# Reading a minibinder interface, swap by swap

Our target was a TetR/AcrR family transcriptional regulator from Clostridiaceae.

Target sequence: MPPAAKINRDMVVHAGFELIREQGIDCVSARSLADKLNCSVKPLFRLYENMDACKADIMTEVYNFYNNFMEKRIKLDDQLLTISLAYTELAQTEHNLFQAMFVSNLNTSWSVADVLEAEWNQGVIEQTMIRYNISRTCAKKLFRDTWLYTHGVATQIYGNAIVLSSEEITDLITHAIKCFMKGE

Starting minibinder: MSEELIEAARELQRLLRRMAERSPPGQREQLRRLESMAREIEELVRRGASREELFRAYDRLNKAVNRFSFMMSLDDAIKVFQQLKKIRDEIQ

Predicted starting complex, target first:
């Protein structure tokens, strides 16, 4: 057994991230992490008081991946559409990470109103006003309806209930946005 | 360790304070609480707190930030998590 390397928190977090990505968040345990790291469970509990603390650190890495994934795909001149497309692409290509973030949600108390008031949404809402030449009230409704529709599409994709091409997804979301605008 | 940890905690405080100034009242209150938690880490470092005590404070802050992350812009979230990672790494 090599005595040189000590297991640290960064190694545990990276192993946990890869485990979620490969097998899903429900597979994360002290045993599965120890197996992935080729160590006993003892180093894990030396670093983390409990698995709840460990999983919180792992989820931070998942959010970091998500933020970078989205940043690379969002286009400033069409944020509503490109955010929606990136979201469904995540479900398609990273279904286990999508599940961990958006399906296996650990209860939030955020209402629809809270989400619409979030700082990151204000930029998207303002750009939507400009792109479609509509009021803020209309842009908020368009954002809300598109977000809920897109999430519905993404959950069908991540669960393998429906297989859709990138072109079909683009057509579905583009059509939905057009329909939602006419309803206002 | 102490210098880098203090600097990361202070930068996180500045980020959260600026976010609070831009945010609606409900979110502002939560962001000021997060800022206070980051300040606690700086204070613990200055008092020579144990690595265990520092990590517990980090864990509380990290969990609170994770719950609030849905409300952050991508740009702010990246910067905030960057400082959290620095804090965690410096405690190790």
């Amino acid at each position: 057994m090599p005595p040189a390397a000590k297991i640290n928190r960064d190694m545990v977090v990276h192993a946990g991230f890869e485990l979620i990505r490969e097998q899903g968040i429900d597979c994360v345990s002290a045993r599965s992490l120890a197996d992935k790291l080729n160590c006993s469970v003892k180093p894990l509990f030396r670093l983390y008081e409990n698995m709840d603390a460990c999983k919180a650190d792992i989820m931070t890495e998942v959010y970091n991946f998500y933020n970078n994934f989205m940043e690379k795909r969002i286009k400033l001149d069409d944020q509503l559409l490109t955010i929606s497309l990136a979201y469904t692409e995540l479900a398609q290509t990273e279904h286990n990470l999508f599940q961990a973030m958006f399906v296996s949600n650990l209860n939030t108390s955020w209402s629809v109103a809270d989400v619409l008031e979030a700082e990151w949404n204000q930029g998207v809402i303002e750009q939507t006003m400009i792109r479609y030449n509509i009021s803020r009230t209309c842009a908020k409704k368009l954002f809300r309806d598109t977000w809920l529709y897109t999430h519905g599409v993404a959950t069908q994709i991540y669960g393998n209930a429906i297989v859709l091409s990138s072109e079909e997804i683009t057509d579905l979301i583009t059509h939905a946005i057009k329909c939602f605008m006419k309803g206002e | 360790m102490s210098e880098e940890l203090i600097e990361a905690a202070r930068e996180l405080q500045r980020l959260l304070r600026r976010m609070a100034e831009r945010s609606p009242p409900g979110q502002r209150e939560q962001l000021r609480r997060l800022e206070s938690m980051a300040r606690e880490i700086e204070e613990l470092v200055r008092r020579g707190a144990s690595r265990e005590e520092l990590f517990r404070a980090y864990d509380r802050l990290n969990k609170a930030v994770n719950r609030f992350s849905f409300m952050m812009s991508l740009d702010d979230a990246i910067k905030v998590f960057q400082q959290l990672k620095k804090i965690r790494d410096e405690i190790q």

None of these binders was made or tested, so every structure and binding effect here is a prediction.

## 1. N66A

N66A, placed in the starting binder, our first template, shifted predicted binding sharply for the worse. In the binder's third helix, Asn66 had hydrogen-bonded to the target's Thr60 and Ala56 backbone while resting against Tyr63. With alanine, no reliable bound arrangement emerged. A methyl group cannot replace an amide's hydrogen bonds, so the swap probably removed an anchor.

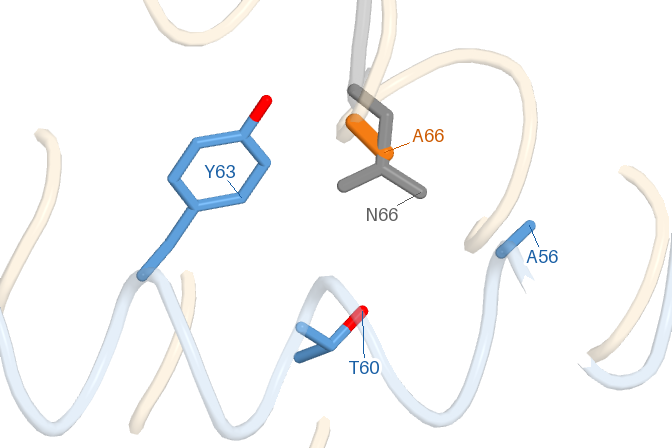
N66A beside target Ala56, Thr60 and Tyr63, with the old side chain gray, the new one orange and target residues blue. Each close-up shows one of several predicted models, with close polar atoms joined by dashes; the description keeps to bonds found in a majority of the models.

## 2. S23A and F70P

For the S23A and F70P variant, predicted affinity declined steeply, and the binder's placement became uncertain. Its loop residue Ser23 had made no lasting contact, whereas Phe70, in helix 3, had hydrogen-bonded through its backbone to target Trp120. Proline disrupts helices, which made it the natural suspect, though neither swap was tried alone.

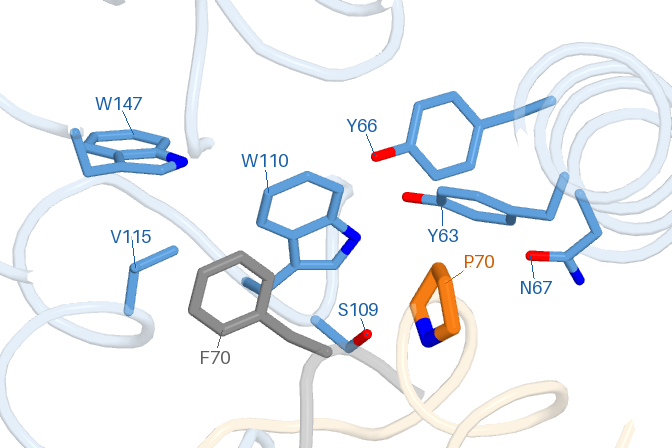
F70P among target residues including Tyr63, Trp110 and Val115.

## 3. Q27K

All told, the Q27K variant was predicted to bind far more weakly. Gln27, in the binder's second helix, had hydrogen-bonded to the backbone of target Glu117. You might think lysine would suit that acidic neighborhood, yet this design found no convincing way to sit on the target.

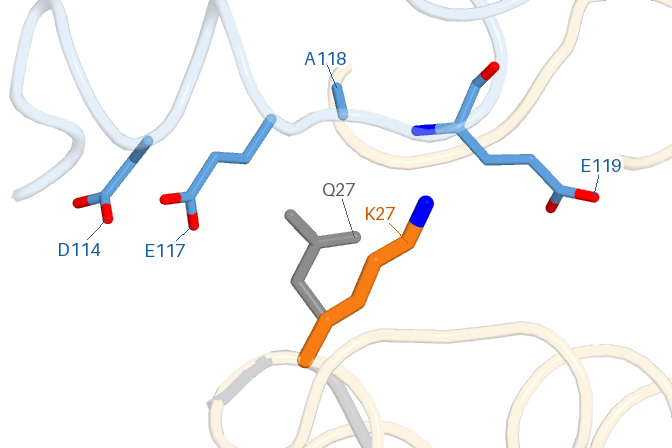
Q27K overlaid on the earlier pose, near target Asp114, Glu117 and Glu119.

## 4. Q27R

Placed in the same template, Q27R shifted computed binding very unfavorably. Again, a complex with glutamine bonded to the target's Glu117 backbone gave way to an uncertain one. Two long, positive side chains had now fared alike, suggesting trouble with charge or length, although the contacts could not tell us which.

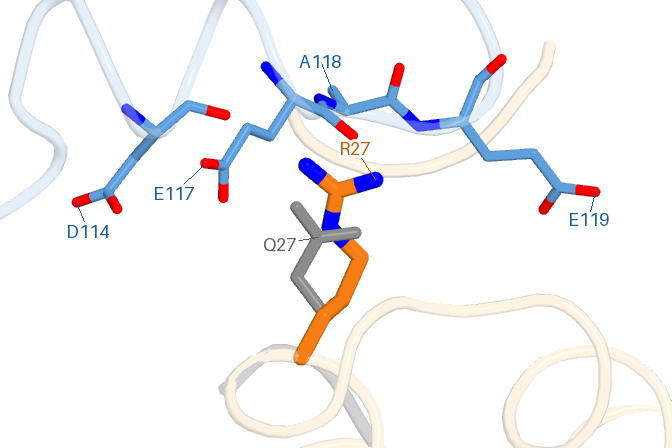
Q27R overlaid on the earlier pose, near target Asp114, Glu117 and Glu119.

## 5. F70L and R88G

With F70L and R88G, predicted affinity fell a long way, leaving no dependable complex to inspect. Binder Phe70 had made its backbone bond to target Trp120, while Arg88, in helix 4, had lain against target Arg9 and formed a salt bridge with Asp10. Glycine erased that charge and may have loosened the helix, but losing the aromatic ring could also have mattered.

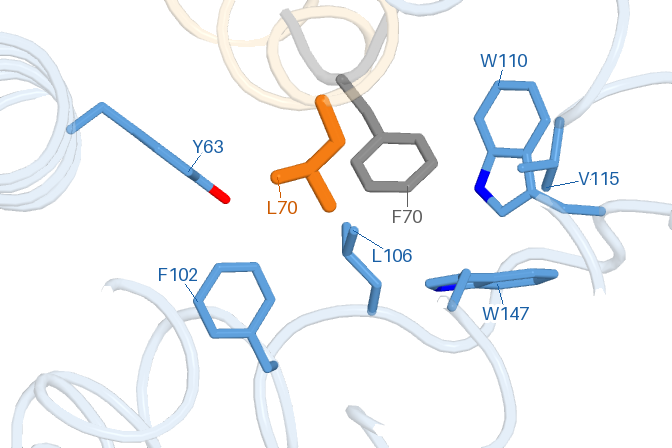
F70L among target residues including Tyr63, Phe102 and Trp110.

## 6. I78R

Overall, the I78R variant was predicted to bind much more strongly. In the binder's fourth helix, Ile78 had pressed a hydrocarbon side chain against two polar target residues, Asn67 and Glu71. Arginine made a salt bridge with Glu71, plausibly a better chemical match. Farther away, binder Arg22 and Pro24 gained contacts with target Glu119 and Glu117, respectively, and binder Gln27 bonded to the target's Asp114 backbone. This design became the template.

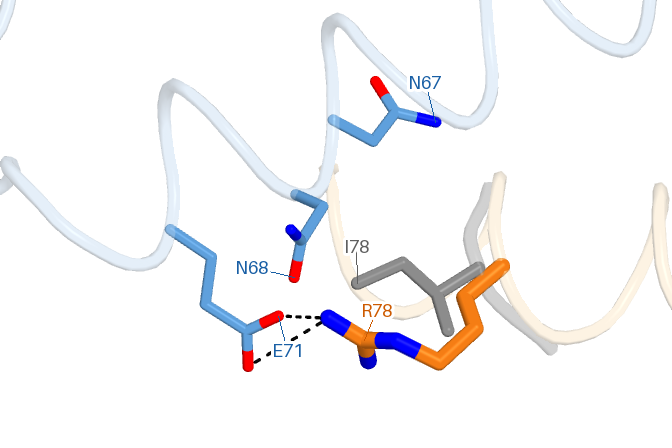
I78R beside target Asn67, Asn68 and Glu71.

## 7. N62A and M71K

N62A and M71K, added to that template, shifted predicted binding favorably. Both sat in helix 3, and notice what they gave up. Asn62 had hydrogen-bonded to target Asp57, Thr60 and the Ala56 backbone, whereas alanine only grazed Thr60. Met71 had leaned on target Trp110 and Ala118, whereas Lys71 made a backbone-to-backbone hydrogen bond with target Glu119.

Binder Asp59 also gained a salt bridge to target Arg9, though it drew near the target's negative Asp57. Perhaps the new bonds outweighed the losses, but neither swap could claim the credit alone. Both were carried forward.

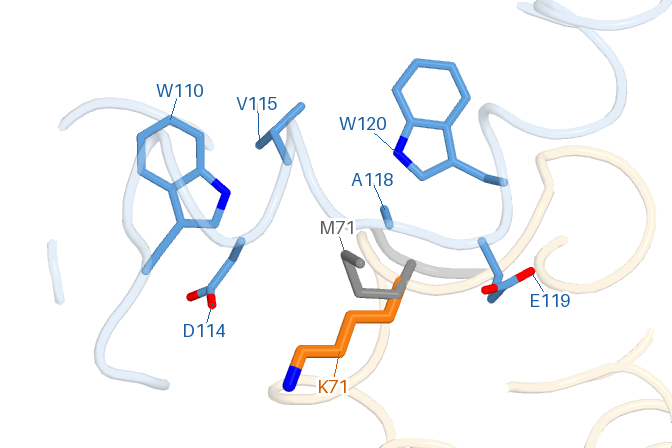
M71K near target Trp110, Ala118, Glu119 and Trp120.

## 8. A77L

For the A77L variant, computed affinity dropped sharply. Ala77, in helix 4, had only brushed target Asn67, while leucine reached Tyr63, Tyr66 and Asn67. Binder Ser69 gained a hydrogen bond to target Tyr63, but binder Asn66 and Phe70 both lost their packing against that ring. The added bulk may have crowded its neighbors out.

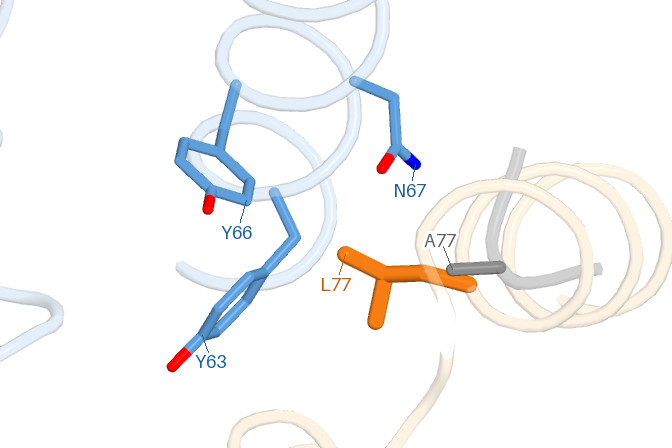
A77L beside target Tyr63, Tyr66 and Asn67.

## 9. R51K and Y58K

Taken together, R51K and Y58K gave a design expected to bind far more weakly. Position 51, in helix 3, had no lasting target contact before or after. Along the same helix, Tyr58 had lain against target Asp57 and hydrogen-bonded to it. Lysine formed a salt bridge there but also brought positive charge close to target Arg9. That repulsion may have hurt, as may the loss of binder Phe70's contacts with target Tyr63 and Trp120.

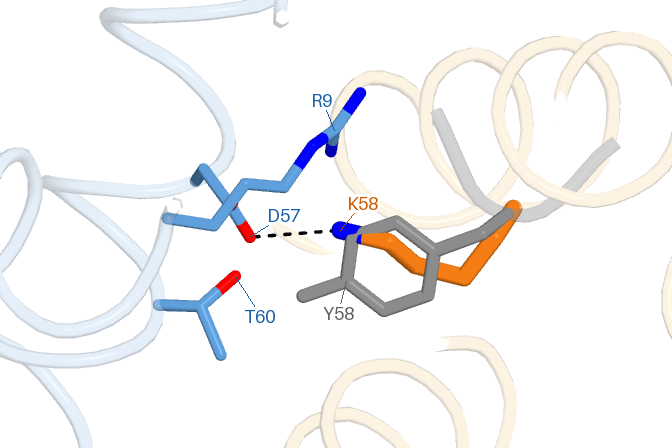
Y58K beside target Arg9, Asp57 and Thr60.

## 10. M72Q

Introducing M72Q into the template moved predicted binding in an unfavorable direction. This binder loop residue had skimmed target Trp120, and glutamine made similarly faint contact with Trp120, Asn121 and Trp147. The whole binder shifted, however, and its Ser69 and Phe70 came off target Tyr63. The cost probably lay in that rearrangement.

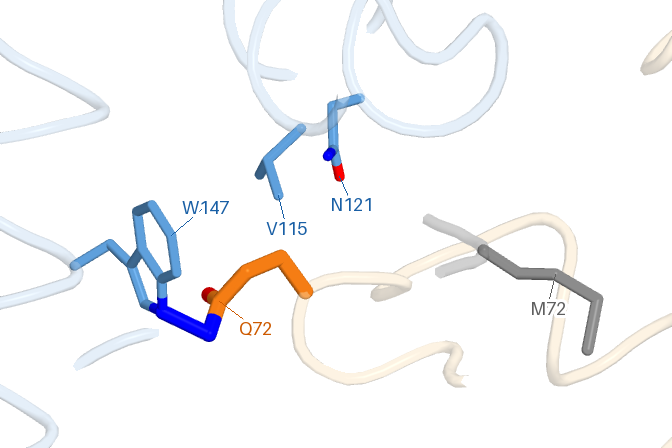
M72Q near target Val115, Asn121 and Trp147, with the old binder overlaid on the new pose.

## 11. K71R and Q92E

For the K71R and Q92E variant, modelled affinity declined. In helix 3, Arg71 exchanged the backbone bond with target Glu119 for a salt bridge to Asp114 and contact with Ala118. At the binder's tail, Glu92 kept the bond to the target's Arg9 backbone but lost the one to Asp10. An acid may have been unwelcome beside that aspartate, though binder Phe70 also lost touch with target Trp110.

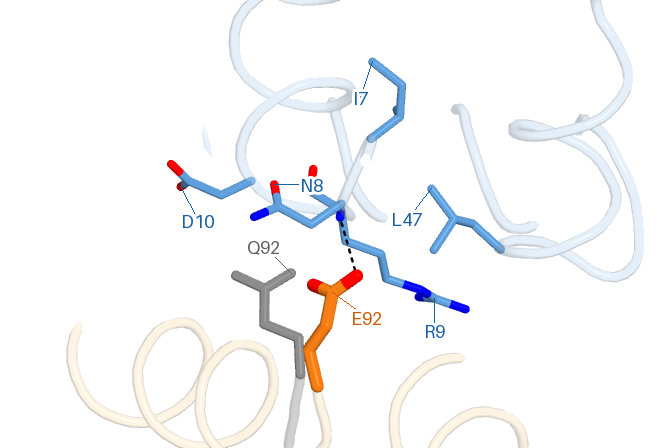
Q92E near target Asn8, Arg9 and Asp10.

## 12. Y58K and S69A

On balance, the Y58K and S69A variant was predicted to bind more weakly. Lys58 again replaced tyrosine's contacts with a salt bridge to target Asp57, close to Arg9. Farther along helix 3, alanine rested on target Tyr63 as serine had, while the binder's backbone bonds to target Glu119 and Trp120 disappeared. Two setbacks sharing Y58K cast suspicion on lysine without isolating it.

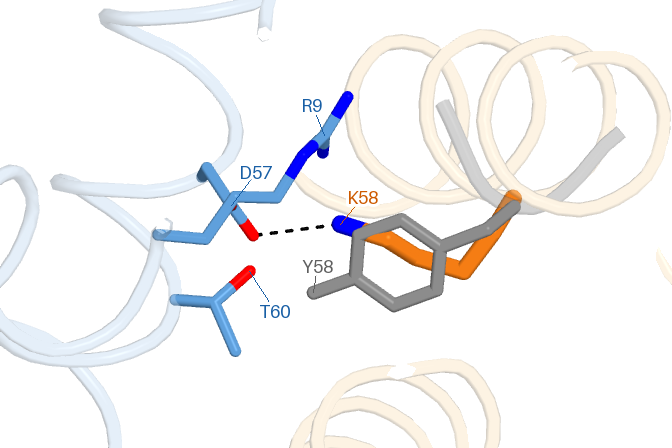
Y58K with target Arg9, Asp57 and Thr60.

## 13. K63V and S73G

K63V and S73G, placed in the template, shifted computed binding for the better. In helix 3, valine sat against target Ala56 as lysine had, a compact nonpolar partner for a methyl group. In the following loop, Ser73 had rested on target Trp120, while glycine lightly brushed Ala118, Glu119 and Gln122.

Meanwhile, binder Asn66 gained packing on target Ala56 and a hydrogen bond to Thr60, and binder Leu74 reached target Tyr66. A more flexible loop may have helped the helices settle, but the swaps' effects could not be separated. Both entered the template.

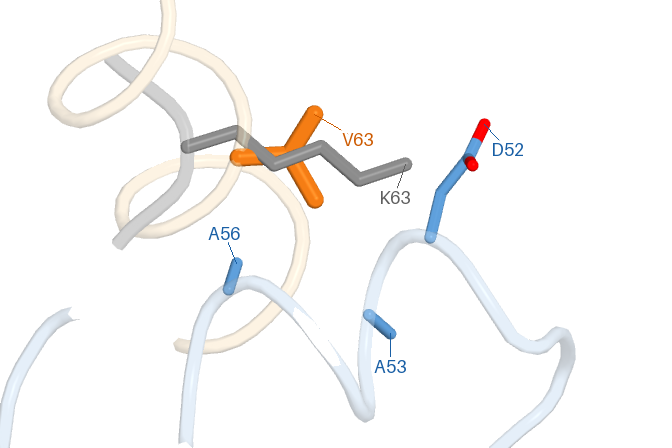
K63V beside target Asp52, Ala53 and Ala56.

## 14. D75Q and R78K

With D75Q and R78K, both in helix 4, predicted affinity held about steady. Gln75 kept aspartate's hydrogen bond to the target's Gly123 backbone but lost its contacts with Gln122. Arg78 had by now been resting on target Asn67 without its earlier salt bridge, and lysine kept that contact while restoring the bridge to Glu71. Gain and loss may have cancelled, and the template stayed.

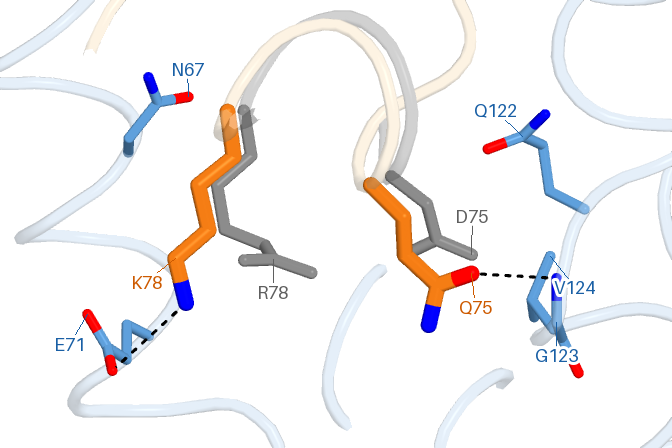
D75Q and R78K near target Asn67, Glu71, Gln122 and Gly123.

## 15. F55E and F70Y

All told, the F55E and F70Y variant was expected to bind much more weakly. In helix 3, Glu55 lay against target Arg9 as phenylalanine had. Phe70 had touched target Trp110 and Asp114, whereas Tyr70 met Thr108 and Trp110, adding a backbone bond to the latter. Elsewhere, binder Asn66, Leu74 and Asp75 lost hydrogen bonds to target Thr60, Glu119 and Gln122, respectively. Either swap might have disturbed that wider fit.

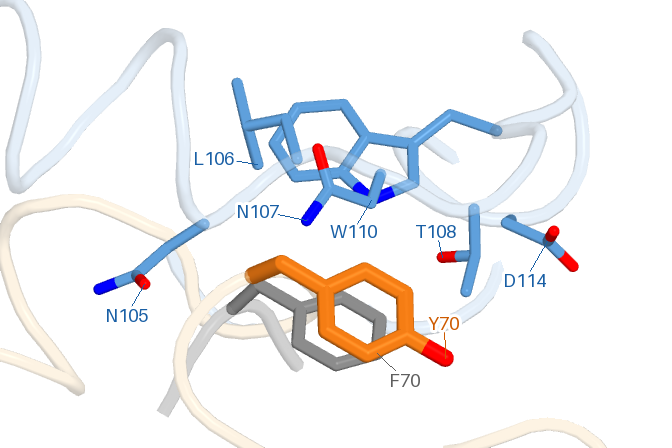
F70Y near target Thr108, Trp110 and Asp114.

## 16. V63I and D76E

V63I and D76E, set into the template, left predicted binding roughly where it was. In helix 3, isoleucine touched target Asp52 and Ala53 in place of Ala56. In helix 4, glutamate kept aspartate's side-chain hydrogen bond and packing with target Gln122, though the backbone bond went. These conservative swaps seemed to be tolerated, but neither was kept.

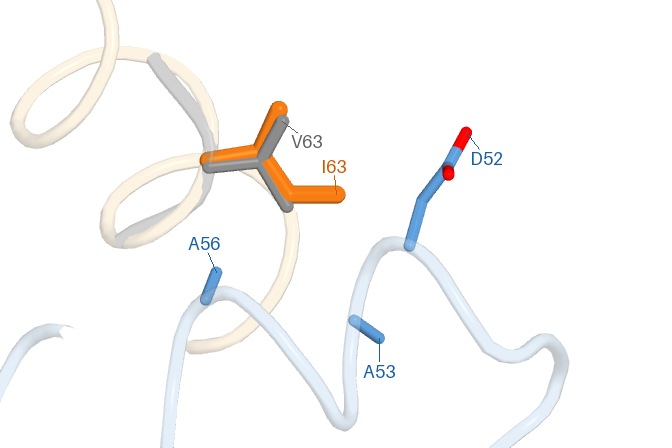
V63I beside target Asp52, Ala53 and Ala56.

## 17. N66Y and R67F

For the N66Y and R67F variant, predicted affinity plunged, and no trustworthy complex remained. In helix 3, Asn66 had hydrogen-bonded to the target's Thr60 and Ala56 backbone, and Arg67 had formed a salt bridge with target Asp52. Two bulky rings probably could neither fit the same space nor replace those polar partnerships.

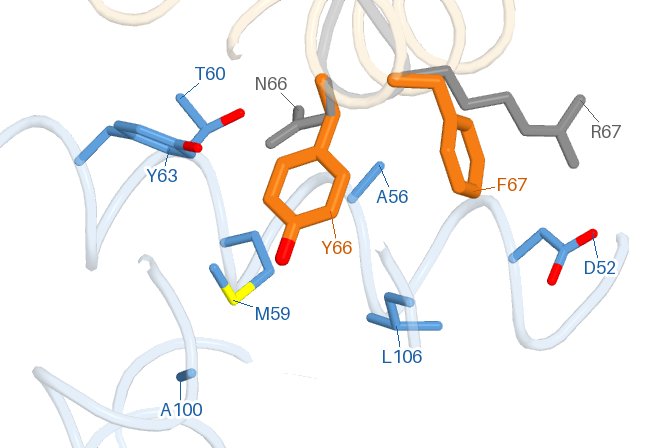
N66Y and R67F overlaid on the earlier pose, near target Asp52, Ala56, Thr60 and Tyr63.

## What the predictions favored

The best design came from step 13 and carried N62A, K63V, M71K, S73G and I78R. It was predicted to bind far better than the starting binder, with a confidently modelled interface.

Its sequence: MSEELIEAARELQRLLRRMAERSPPGQREQLRRLESMAREIEELVRRGASREELFRAYDRLAVAVNRFSFKMGLDDARKVFQQLKKIRDEIQ

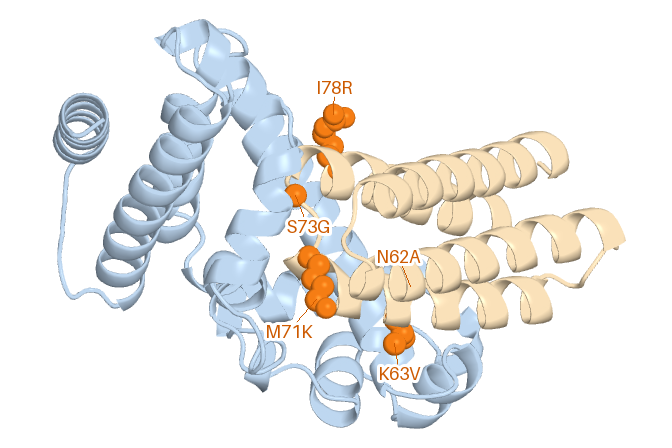
The whole final complex, with the target pale blue, the binder pale orange and side chains that differ from the start as orange spheres.

So what did this target want? On the binder's third helix, the predictions favored a small amide, Asn66, facing target Ala56 and Thr60. Around it, they retained Tyr58 against target Asp57, Asp59 against target Arg9, Arg67 against target Asp52, and Phe70 against target Trp110. A branched nonpolar residue served at binder position 63.

On helix 4, the clearest predicted gain came from replacing isoleucine with arginine at position 78, near target Asn67 and Glu71. Lysine also appeared acceptable there, and the salt bridge itself did not always persist. Binder Leu74 and Phe81 supplied hydrophobic packing, Asp75 and Asp76 hydrogen-bonded to target Gln122, and binder Lys85 and Arg88 met acidic partners.

The predictions argued against alanine at binder position 66, lysine or arginine at 27, leucine's bulk at 77 and glutamine at 72. More tentatively, because those swaps came in pairs, they discouraged replacing Phe70, putting rings at 66 and 67, or placing lysine at 58 beside the target's Arg9.